Substitutions in a minibinder designed against a phage gp6-like head-tail connector protein

The target was the phage gp6-like head-tail connector protein from Candidatus Saccharibacteria.

Target sequence: MSTDLAEIAIRDGIKLADEIKSATTESQLDELENKIEKYTIFLDNNFSYSNDSLPEDNRFCELSFYIYMALNEKRDHLDYYNANPEITSDGVLDFLDFLDSKKWL

Starting minibinder: SPNELIDYTPEEELELFFELIRAIKKMSVEELRAAAESASESEVGRGKKAVLESYLANGGGINHVVIRDAVRLLNAMKRYGLTVAEALAQ

Predicted structure:
């Protein structure tokens, strides 16, 4: 494959994490949820092994879990992160840590 | 004064997610349909109905829709301090 699917997943994941970090309104987070859904469709199409597998055996399950949790953690604490813009949300950091670990490959 | 809110580490949240999915996978089709049809109108009950219906619609497999709905249910479970068993009973 001329373009590595894992590299695309990393690039697009970092871009989404930056967008979650930069979001300041619930409306922006709602729009981001649509982008995240497209990202998880991409992961499902390219990193899913089998419907018969245990969930921990499907690499896209873990990465999809972490980015949805990052979105939700940002949403749940939006006032705090707006008051402290220098602080990156714990959800975004957890997603980026997992993405960088490459345990999802 | 004790804080009654559940504070999950990322690893605990992932394990709760896997526990939820494994519990759903153990249910028969008849059990899944019955649980979805009897779901309460609460936030947790609606979340349960959604994930069970997504799972049934996907032929009993895990796809991006099932994951989205499972994460939404997990967020409701965290808000109300429910275990997987308690959430699936809503």
């Amino acid at each position: 494959m001329s373009t590595d699917l894992a590299e695309i997943a990393i690039r697009d994941g970092i871009k989404l994490a930056d967008e979650i970090k930069s979001a300041t309104t619930e409306s922006q987070l709602d729009e981001l949820e649509n982008k995240i859904e497209k990202y998880t469709i991409f992961l499902d199409n390219n990193f899913s092994y089998s419907n018969d597998s245990l969930p921990e055996d499907n690499r896209f399950c873990e990465l999809s879990f972490y980015i949805y949790m990052a979105l939700n953690e940002k949403r749940d604490h939006l006032d705090y992160y707006n008051a402290n813009p220098e602080i990156t949300s714990d959800g975004v950091l957890d997603f980026l840590d997992f993405l960088d670990s490459k345990k999802w490959l | 004064s004790p804080n009654e809110l559940i504070d999950y580490t990322p690893e605990e949240e992932l394990e709760l997610f896997f526990e939820l999915i494994r519990a759903i996978k153990k249910m028969s089709v008849e059990e899944l349909r019955a649980a979805a049809e009897s779901a309460s109108e609460s936030e947790v009950g609606r979340g349960k109905k959604a994930v069970l219906e997504s799972y049934l619609a996907n032929g009993g497999g895990i796809n991006h829709v099932v994951i989205r709905d499972a994460v939404r249910l997990l967020n409701a479970m965290k808000r109300y301090g429910l275990t997987v068993a308690e959430a699936l009973a809503q």

All structures and binding effects described here, however credible, were computed rather than measured.

The first variant carried p.Glu4Lys + p.Phe18Tyr + p.Leu74Lys. Binder Glu4 had no stable contact, Phe18 in helix 1 lay against target Pro55, Glu56 and Glu62, and Leu74 in helix 4 against target Phe65. The variant scored above the starting design and became the parent. Tyr18 kept the packing on Pro55 and Glu56 and hydrogen-bonded to Glu62, Lys74 rested on target Met69, and Lys4 stayed free. A hydroxyl may suit this acidic patch, although its contribution was not isolated.

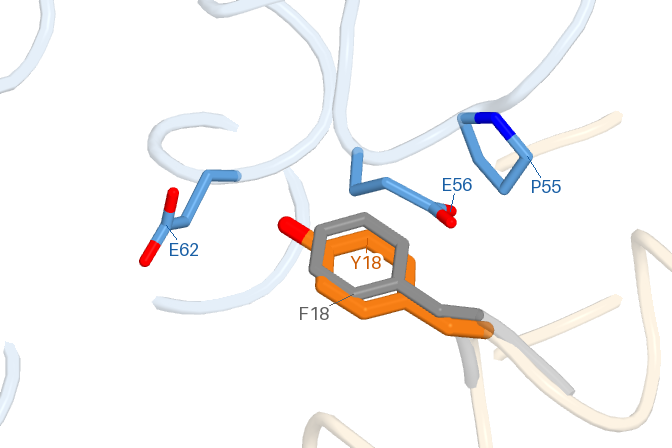
Close-up of p.Phe18Tyr beside target Pro55, Glu56 and Glu62, with the old side chain gray, the new one orange and target residues blue. Dashes in these pictures mark polar contacts in a single prediction; a bond that most other predictions lack is treated as absent in the text.

Next, p.His64Phe replaced a helix 4 histidine that packed against target Thr40 and Ile41 and hydrogen-bonded to Asp44. By the model, this variant was far less likely to bind, and the parent was kept. It could not be placed reliably on the target. Phenylalanine has no side-chain donor, so it probably left the Asp44 carboxylate facing a bulky nonpolar ring.

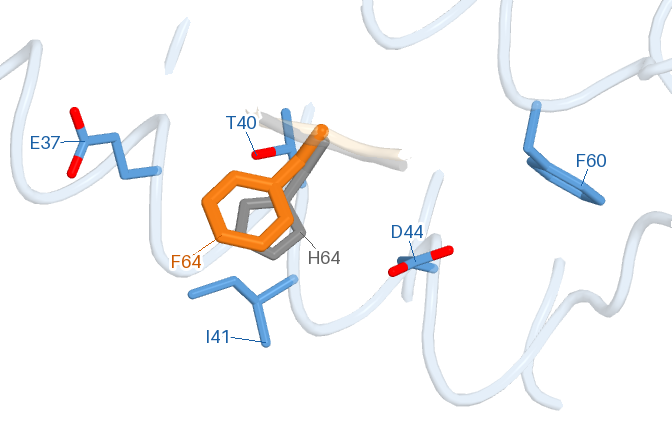
p.His64Phe near target Thr40, Ile41 and Asp44.

In p.Leu14Glu + p.His64Ser + p.Asn75Phe, the same histidine changed along with Leu14, which touched target Glu62 and Phe65, and Asn75, which only grazed target Met69 and Asn72. The combination was predicted to strengthen binding and was carried forward. Ser64 hydrogen-bonded to target Asp44 through both side chain and backbone, while Phe75 spread across target Met69, Asn72, Glu73 and Asp76. Glu14 hydrogen-bonded to target Tyr66, though it sat near the like-charged Glu62. The ring plausibly filled an underused surface, and the small serine may have eased the approach to Asp44.

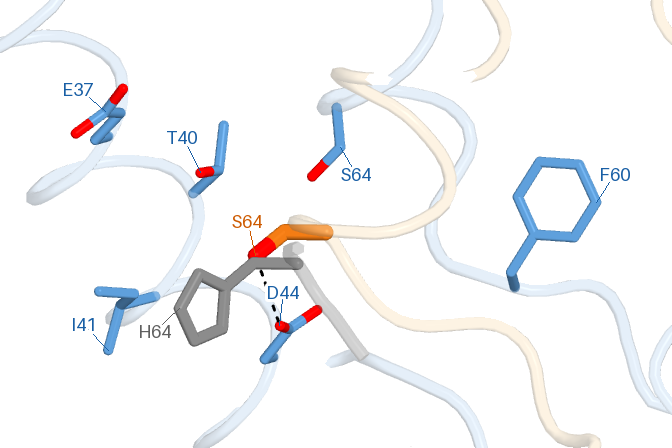
p.His64Ser near target Thr40, Ile41 and Asp44.

The variant p.Asn63Tyr + p.Ser64Arg + p.Phe75Trp altered a loop asparagine that brushed target Asp44, the serine bonded to Asp44, and the ring lying on target Met69, Asn72, Glu73 and Asp76. It was far inferior by the score and was discarded. No dependable binding mode emerged. All three replacements were larger, which suggests crowding without showing where.

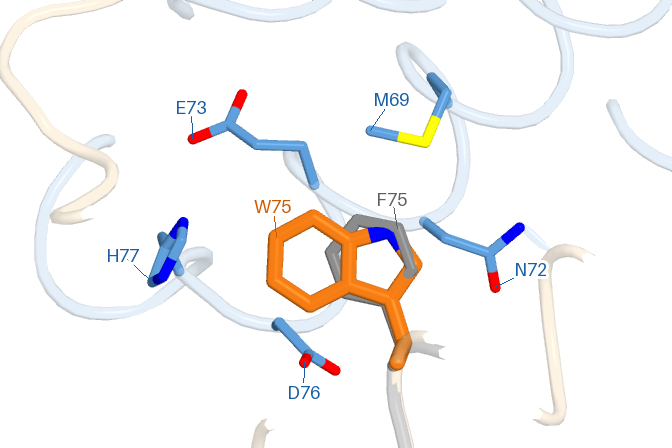
p.Phe75Trp, with the variant laid onto the parent's pose, near target Met69, Asn72, Glu73 and Asp76.

The single substitution p.Phe75Tyr added a hydroxyl to that same ring on the target's Met69 to Asp76 surface. It was predicted to weaken binding greatly, so Phe75 stayed. Tyr75 touched target Asn72 and Asp76 but no longer Met69 or Glu73, and binder Arg68 lost its packing on target Glu37. The hydroxyl may have been hard to accommodate, displacing the ring from the methionine.

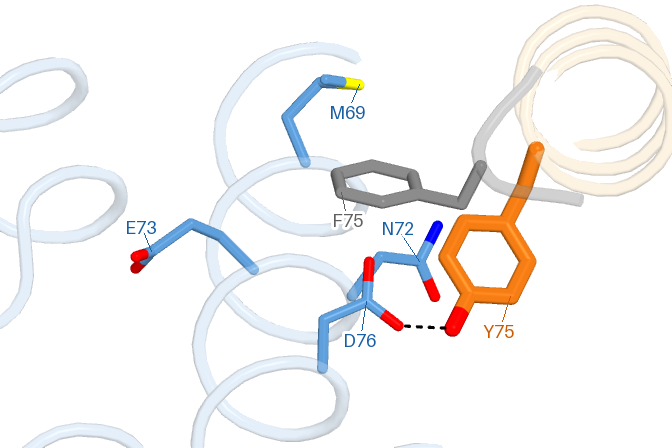
p.Phe75Tyr beside target Met69, Asn72, Glu73 and Asp76.

The pair p.Ser1Asn + p.Thr9Asp lay in the binder's N-terminal loop, where neither original residue held a steady contact. This variant was more likely to bind, by the model, and became the parent. Neither new residue engaged the target steadily either, although binder Tyr18 gained packing on target Leu54. The contacts offer little explanation; aspartate can cap the start of a helix, so Asp9 might have steadied helix 1.

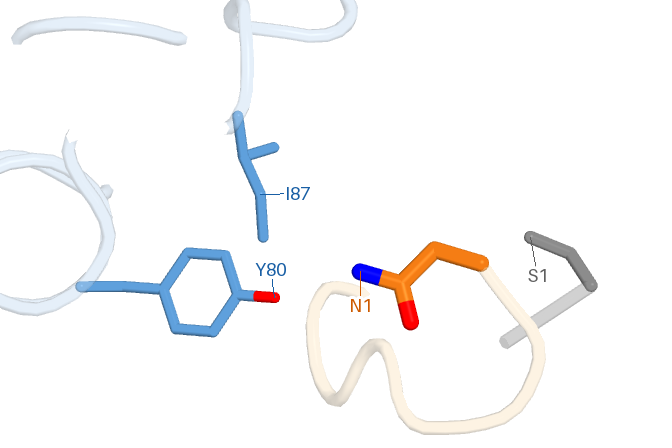
p.Ser1Asn, with the old binder laid onto the new pose, near target Tyr80 and Ile87.

In p.Pro10Lys + p.Glu13Met + p.Val65Arg, the helix 1 residues Pro10 and Glu13 had rested on target Asp94 and Met69, respectively, while Val65 had no lasting contact. The variant scored below the parent and was dropped. Lys10 and Met13 kept the same partners, and Arg65 only skimmed target Ile41 and Asp44. Binder Tyr8 and Tyr18 gained packing, but Ile6 lost target Tyr81 and Lys74 lost Met69. Removing a proline from the start of the helix may have loosened the preceding loop.

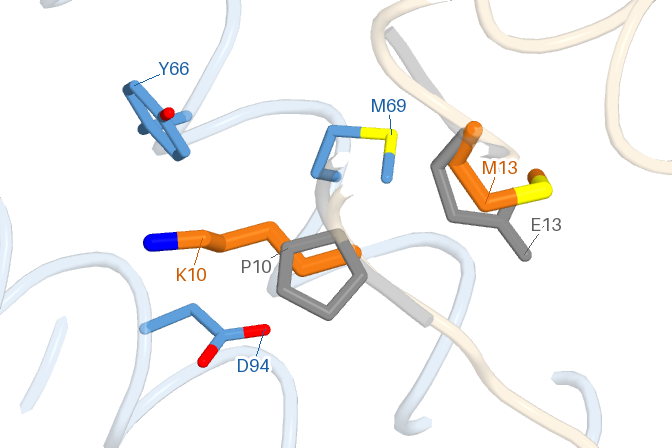
p.Pro10Lys + p.Glu13Met near target Tyr66, Met69 and Asp94.

Of the binder residues changed in p.Lys4Glu + p.Asp69Asn + p.Lys74Val, only Lys74 had a steady contact, with target Met69. The variant was about level with the parent by the score, and the parent was retained. None of the new side chains held a contact, and binder Glu14 lost its hydrogen bond to target Tyr66. That bond and the Lys74 packing therefore appeared dispensable.

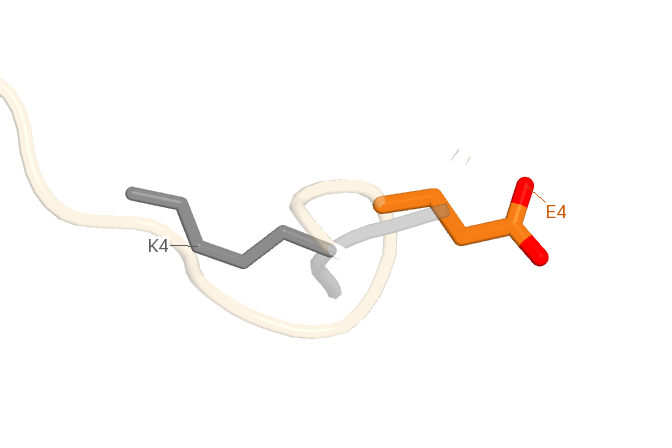
p.Lys4Glu, with the old binder laid onto the new pose and no target residue close enough to draw.

The variant p.Asn1Trp + p.Pro10Asn + p.Glu13Val changed the binder's free first residue and the residues lying on target Asp94 and Met69. It scored far below the parent and was not pursued. Trp1 nevertheless packed on target Leu93, Asp94 and Asp97 and hydrogen-bonded to Asp97, while Asn10 and Val13 kept the earlier contacts. These contacts do not account for the decline. Losing the proline or placing a β-branched valine in helix 1 may have been costly.

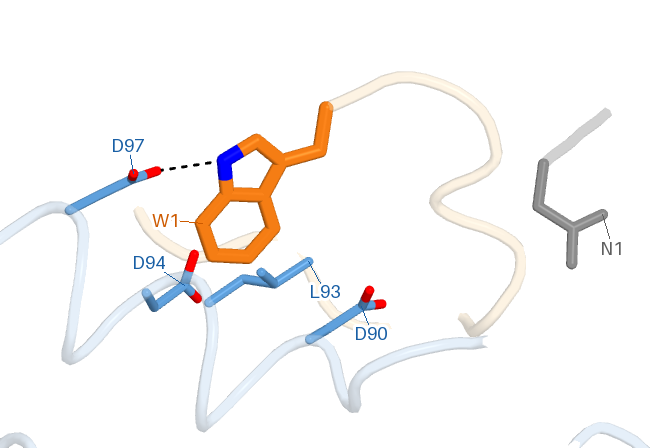
p.Asn1Trp, with the old binder laid onto the new pose, near target Leu93, Asp94 and Asp97.

In p.Ile6Val + p.Glu14Met + p.Ser64His, binder Ile6 had packed against target His77, Tyr80 and Tyr81, Glu14 against Phe65 and Tyr66, and Ser64 against Thr40 while bonding to Asp44. Predicted binding weakened, leaving the parent in place. Val6 lost steady contact with the aromatic cluster, and Met14 kept its packing without the hydrogen bond to Tyr66. His64 still bonded to Asp44 and also reached target Ile41. The shortened side chain at position 6 is a plausible cause, though it was not tested alone.

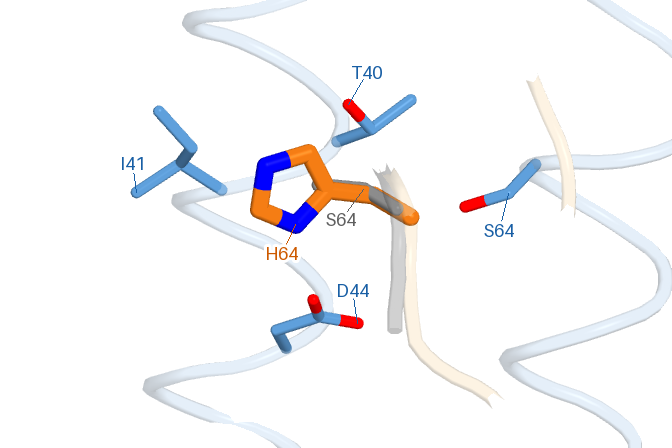
p.Ser64His near target Thr40, Ile41 and Asp44.

The pair p.Glu13Lys + p.Ile67Arg replaced the glutamate on target Met69 and a helix 4 isoleucine set against target Phe60, Ser64 and Phe65. The model judged this variant much less likely to bind, and it was set aside. Its position on the target was uncertain. Arginine at position 67 would have pushed a long, charged side chain into a largely nonpolar site.

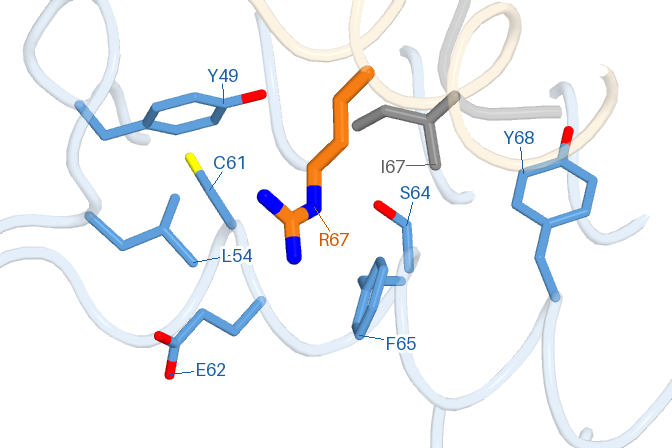
p.Ile67Arg near target Leu54, Cys61, Ser64, Phe65 and Tyr68.

The substitution p.Glu13Lys was then made alone, at the residue resting on target Met69. It was inferior by the score, so Glu13 remained. Lys13 kept Met69 and formed a salt bridge with target Asp94, but binder Ile6 lost target His77 and Tyr81, and binder Tyr8 lost Met69. The new ion pair apparently came at the expense of loop packing. The milder decline also implicated Arg67 in the preceding result.

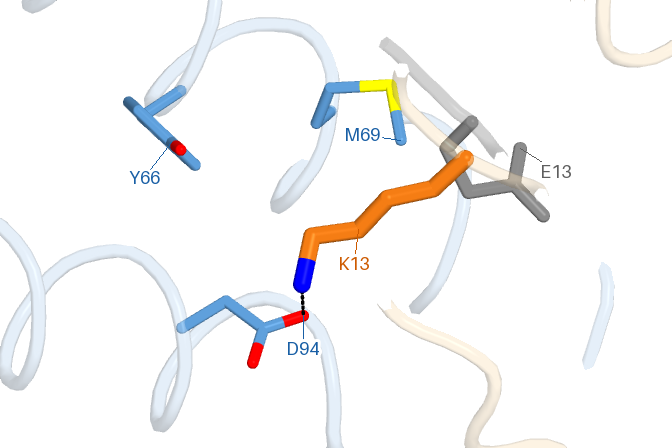
p.Glu13Lys near target Tyr66, Met69 and Asp94.

The variant p.Glu13Val + p.Phe17Ile + p.Phe75Tyr changed binder Glu13 on target Met69, Phe17 on target Phe65, and Phe75 on the surface from Met69 to Asp76. A large weakening of binding was predicted, and the parent stood. The model found no trustworthy placement. Tyr75 had already been very costly alone, so the effects of Val13 and of removing the ring at position 17 could not be judged.

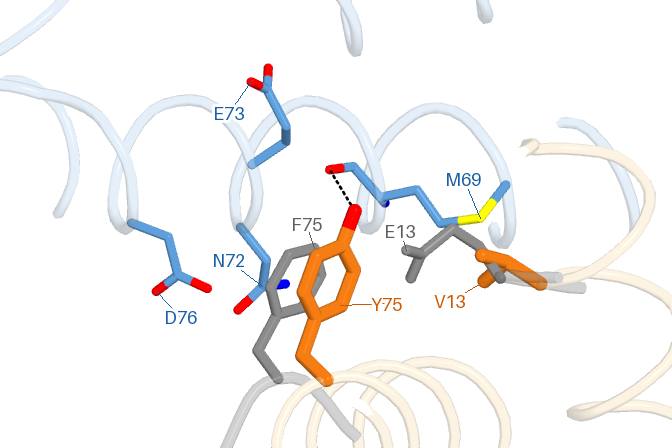
p.Phe75Tyr + p.Glu13Val, with target Met69, Asn72, Glu73 and Asp76.

The substitution p.Gly61Lys gave a side chain to a position in the loop before helix 4 that had no steady contact. It was superior by the score and became the parent. Lys61 packed on target Asn51, binder Phe17 and Tyr18 gained packing on target Pro55, and Tyr18 hydrogen-bonded to the backbone of target Glu56. The added side chain seemingly helped seat the binder against this stretch of the target.

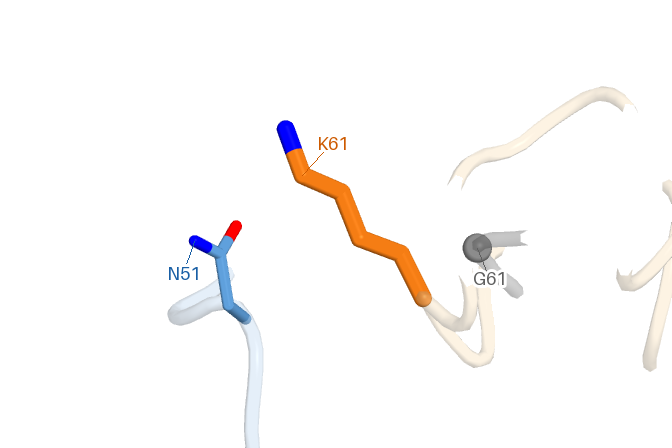
p.Gly61Lys beside target Asn51.

In p.Ile6Pro + p.Glu14Lys + p.Lys61His, binder Ile6 had lain on target His77, Tyr80 and Tyr81, and Lys61 on Asn51. Glu14 had touched target Phe65 and bonded to Tyr66, close to the like-charged Glu56. Predicted binding was essentially unchanged, and the parent was kept. Pro6 and His61 preserved the packing, suggesting that position 61 did not require a full positive charge. Lys14 stayed on Phe65 and shed both the repulsion and the hydrogen bond, effects that may have cancelled.

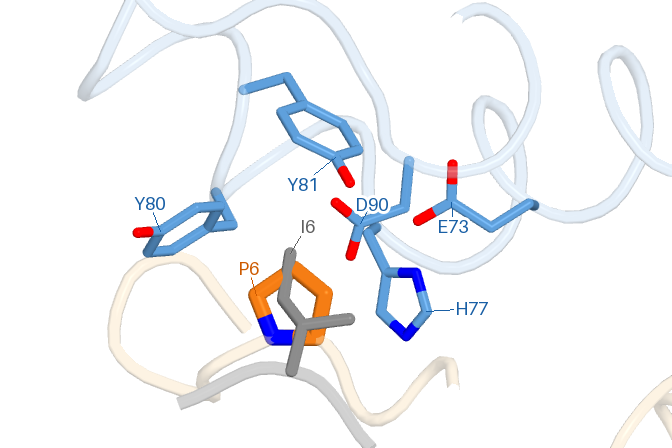
p.Ile6Pro near target His77, Tyr80 and Tyr81.

The pair p.Asn3Tyr + p.Phe75Asn changed a loop residue that grazed target Tyr80 and the ring covering target Met69, Asn72, Glu73 and Asp76. The variant scored well below the parent and was discarded. Tyr3 found no steady partner, and Asn75 made only glancing contacts. Binder Ile67 shifted from target Pro55 to Cys61, and Arg68 lost its packing on target Glu37. Loss of the ring's broad coverage was the likelier cause.

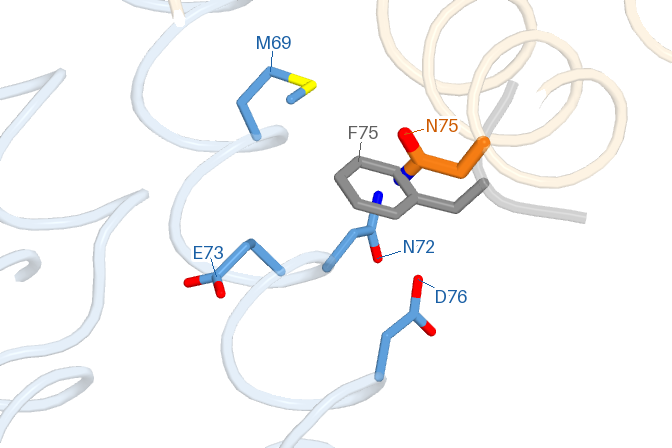
p.Phe75Asn beside target Met69, Asn72, Glu73 and Asp76.

In p.Pro2Trp + p.Ile67Leu + p.Arg79Asp, binder Pro2 had brushed target Tyr80, Ile67 had packed on target Pro55, Ser64 and Phe65, and Arg79 had formed a salt bridge with target Asp76. By the model, the variant was far less likely to bind, and it was not adopted. Trp2 had no stable contact, and Leu67 touched Cys61 and Ser64 but left Pro55 and Phe65. Asp79 faced Asp76 with the same charge, and binder Arg72 lost its salt bridge to target Glu37. Repulsion and altered packing may both have contributed.

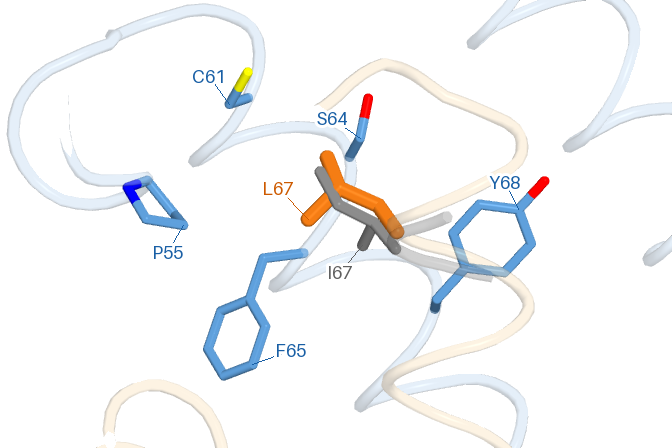
p.Ile67Leu near target Pro55, Cys61, Ser64, Phe65 and Tyr68.

The best design overall was the variant that introduced Lys61. It scored far above the starting design, had a confidently predicted interface, and carried p.Ser1Asn + p.Glu4Lys + p.Thr9Asp + p.Leu14Glu + p.Phe18Tyr + p.Gly61Lys + p.His64Ser + p.Leu74Lys + p.Asn75Phe.

Final minibinder: NPNKLIDYDPEEEEELFYELIRAIKKMSVEELRAAAESASESEVGRGKKAVLESYLANGGKINSVVIRDAVRLKFAMKRYGLTVAEALAQ

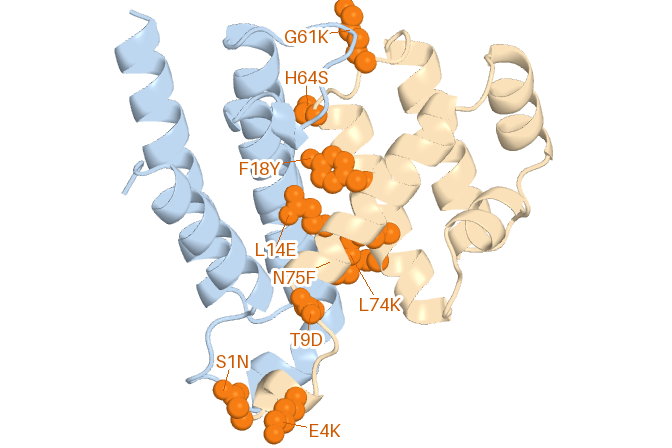
The whole final complex, with the target pale blue, the binder pale orange and side chains that differ from the start shown as orange spheres.

The predictions favored a nonpolar center, with binder Phe17, Ile67 and Val71 on target Phe65 and its neighbors, and an unmodified phenylalanine at position 75 reaching target Met69. Around it, the best design paired binder Arg68 and Arg72 with target Glu37, Arg72 also with Glu33, and Arg79 with Asp76. Position 64 suited a hydrogen-bond donor of modest size for target Asp44. Tyr18 and a side chain at position 61 covered the target from Asn51 to Glu56, while isoleucine or proline at position 6 reached target His77, Tyr80 and Tyr81. Binder positions 4, 14, 69 and 74 appeared tolerant.

Single substitutions argued against phenylalanine at binder position 64, tyrosine at 75 and lysine at 13. Combined substitutions argued less directly against arginine at 64 or 67, leucine at 67, tryptophan or asparagine at 75, an acid at 79, valine at 6, and replacing Pro10. An added salt bridge or hydrogen bond did not by itself ensure stronger predicted binding, particularly when existing packing was lost.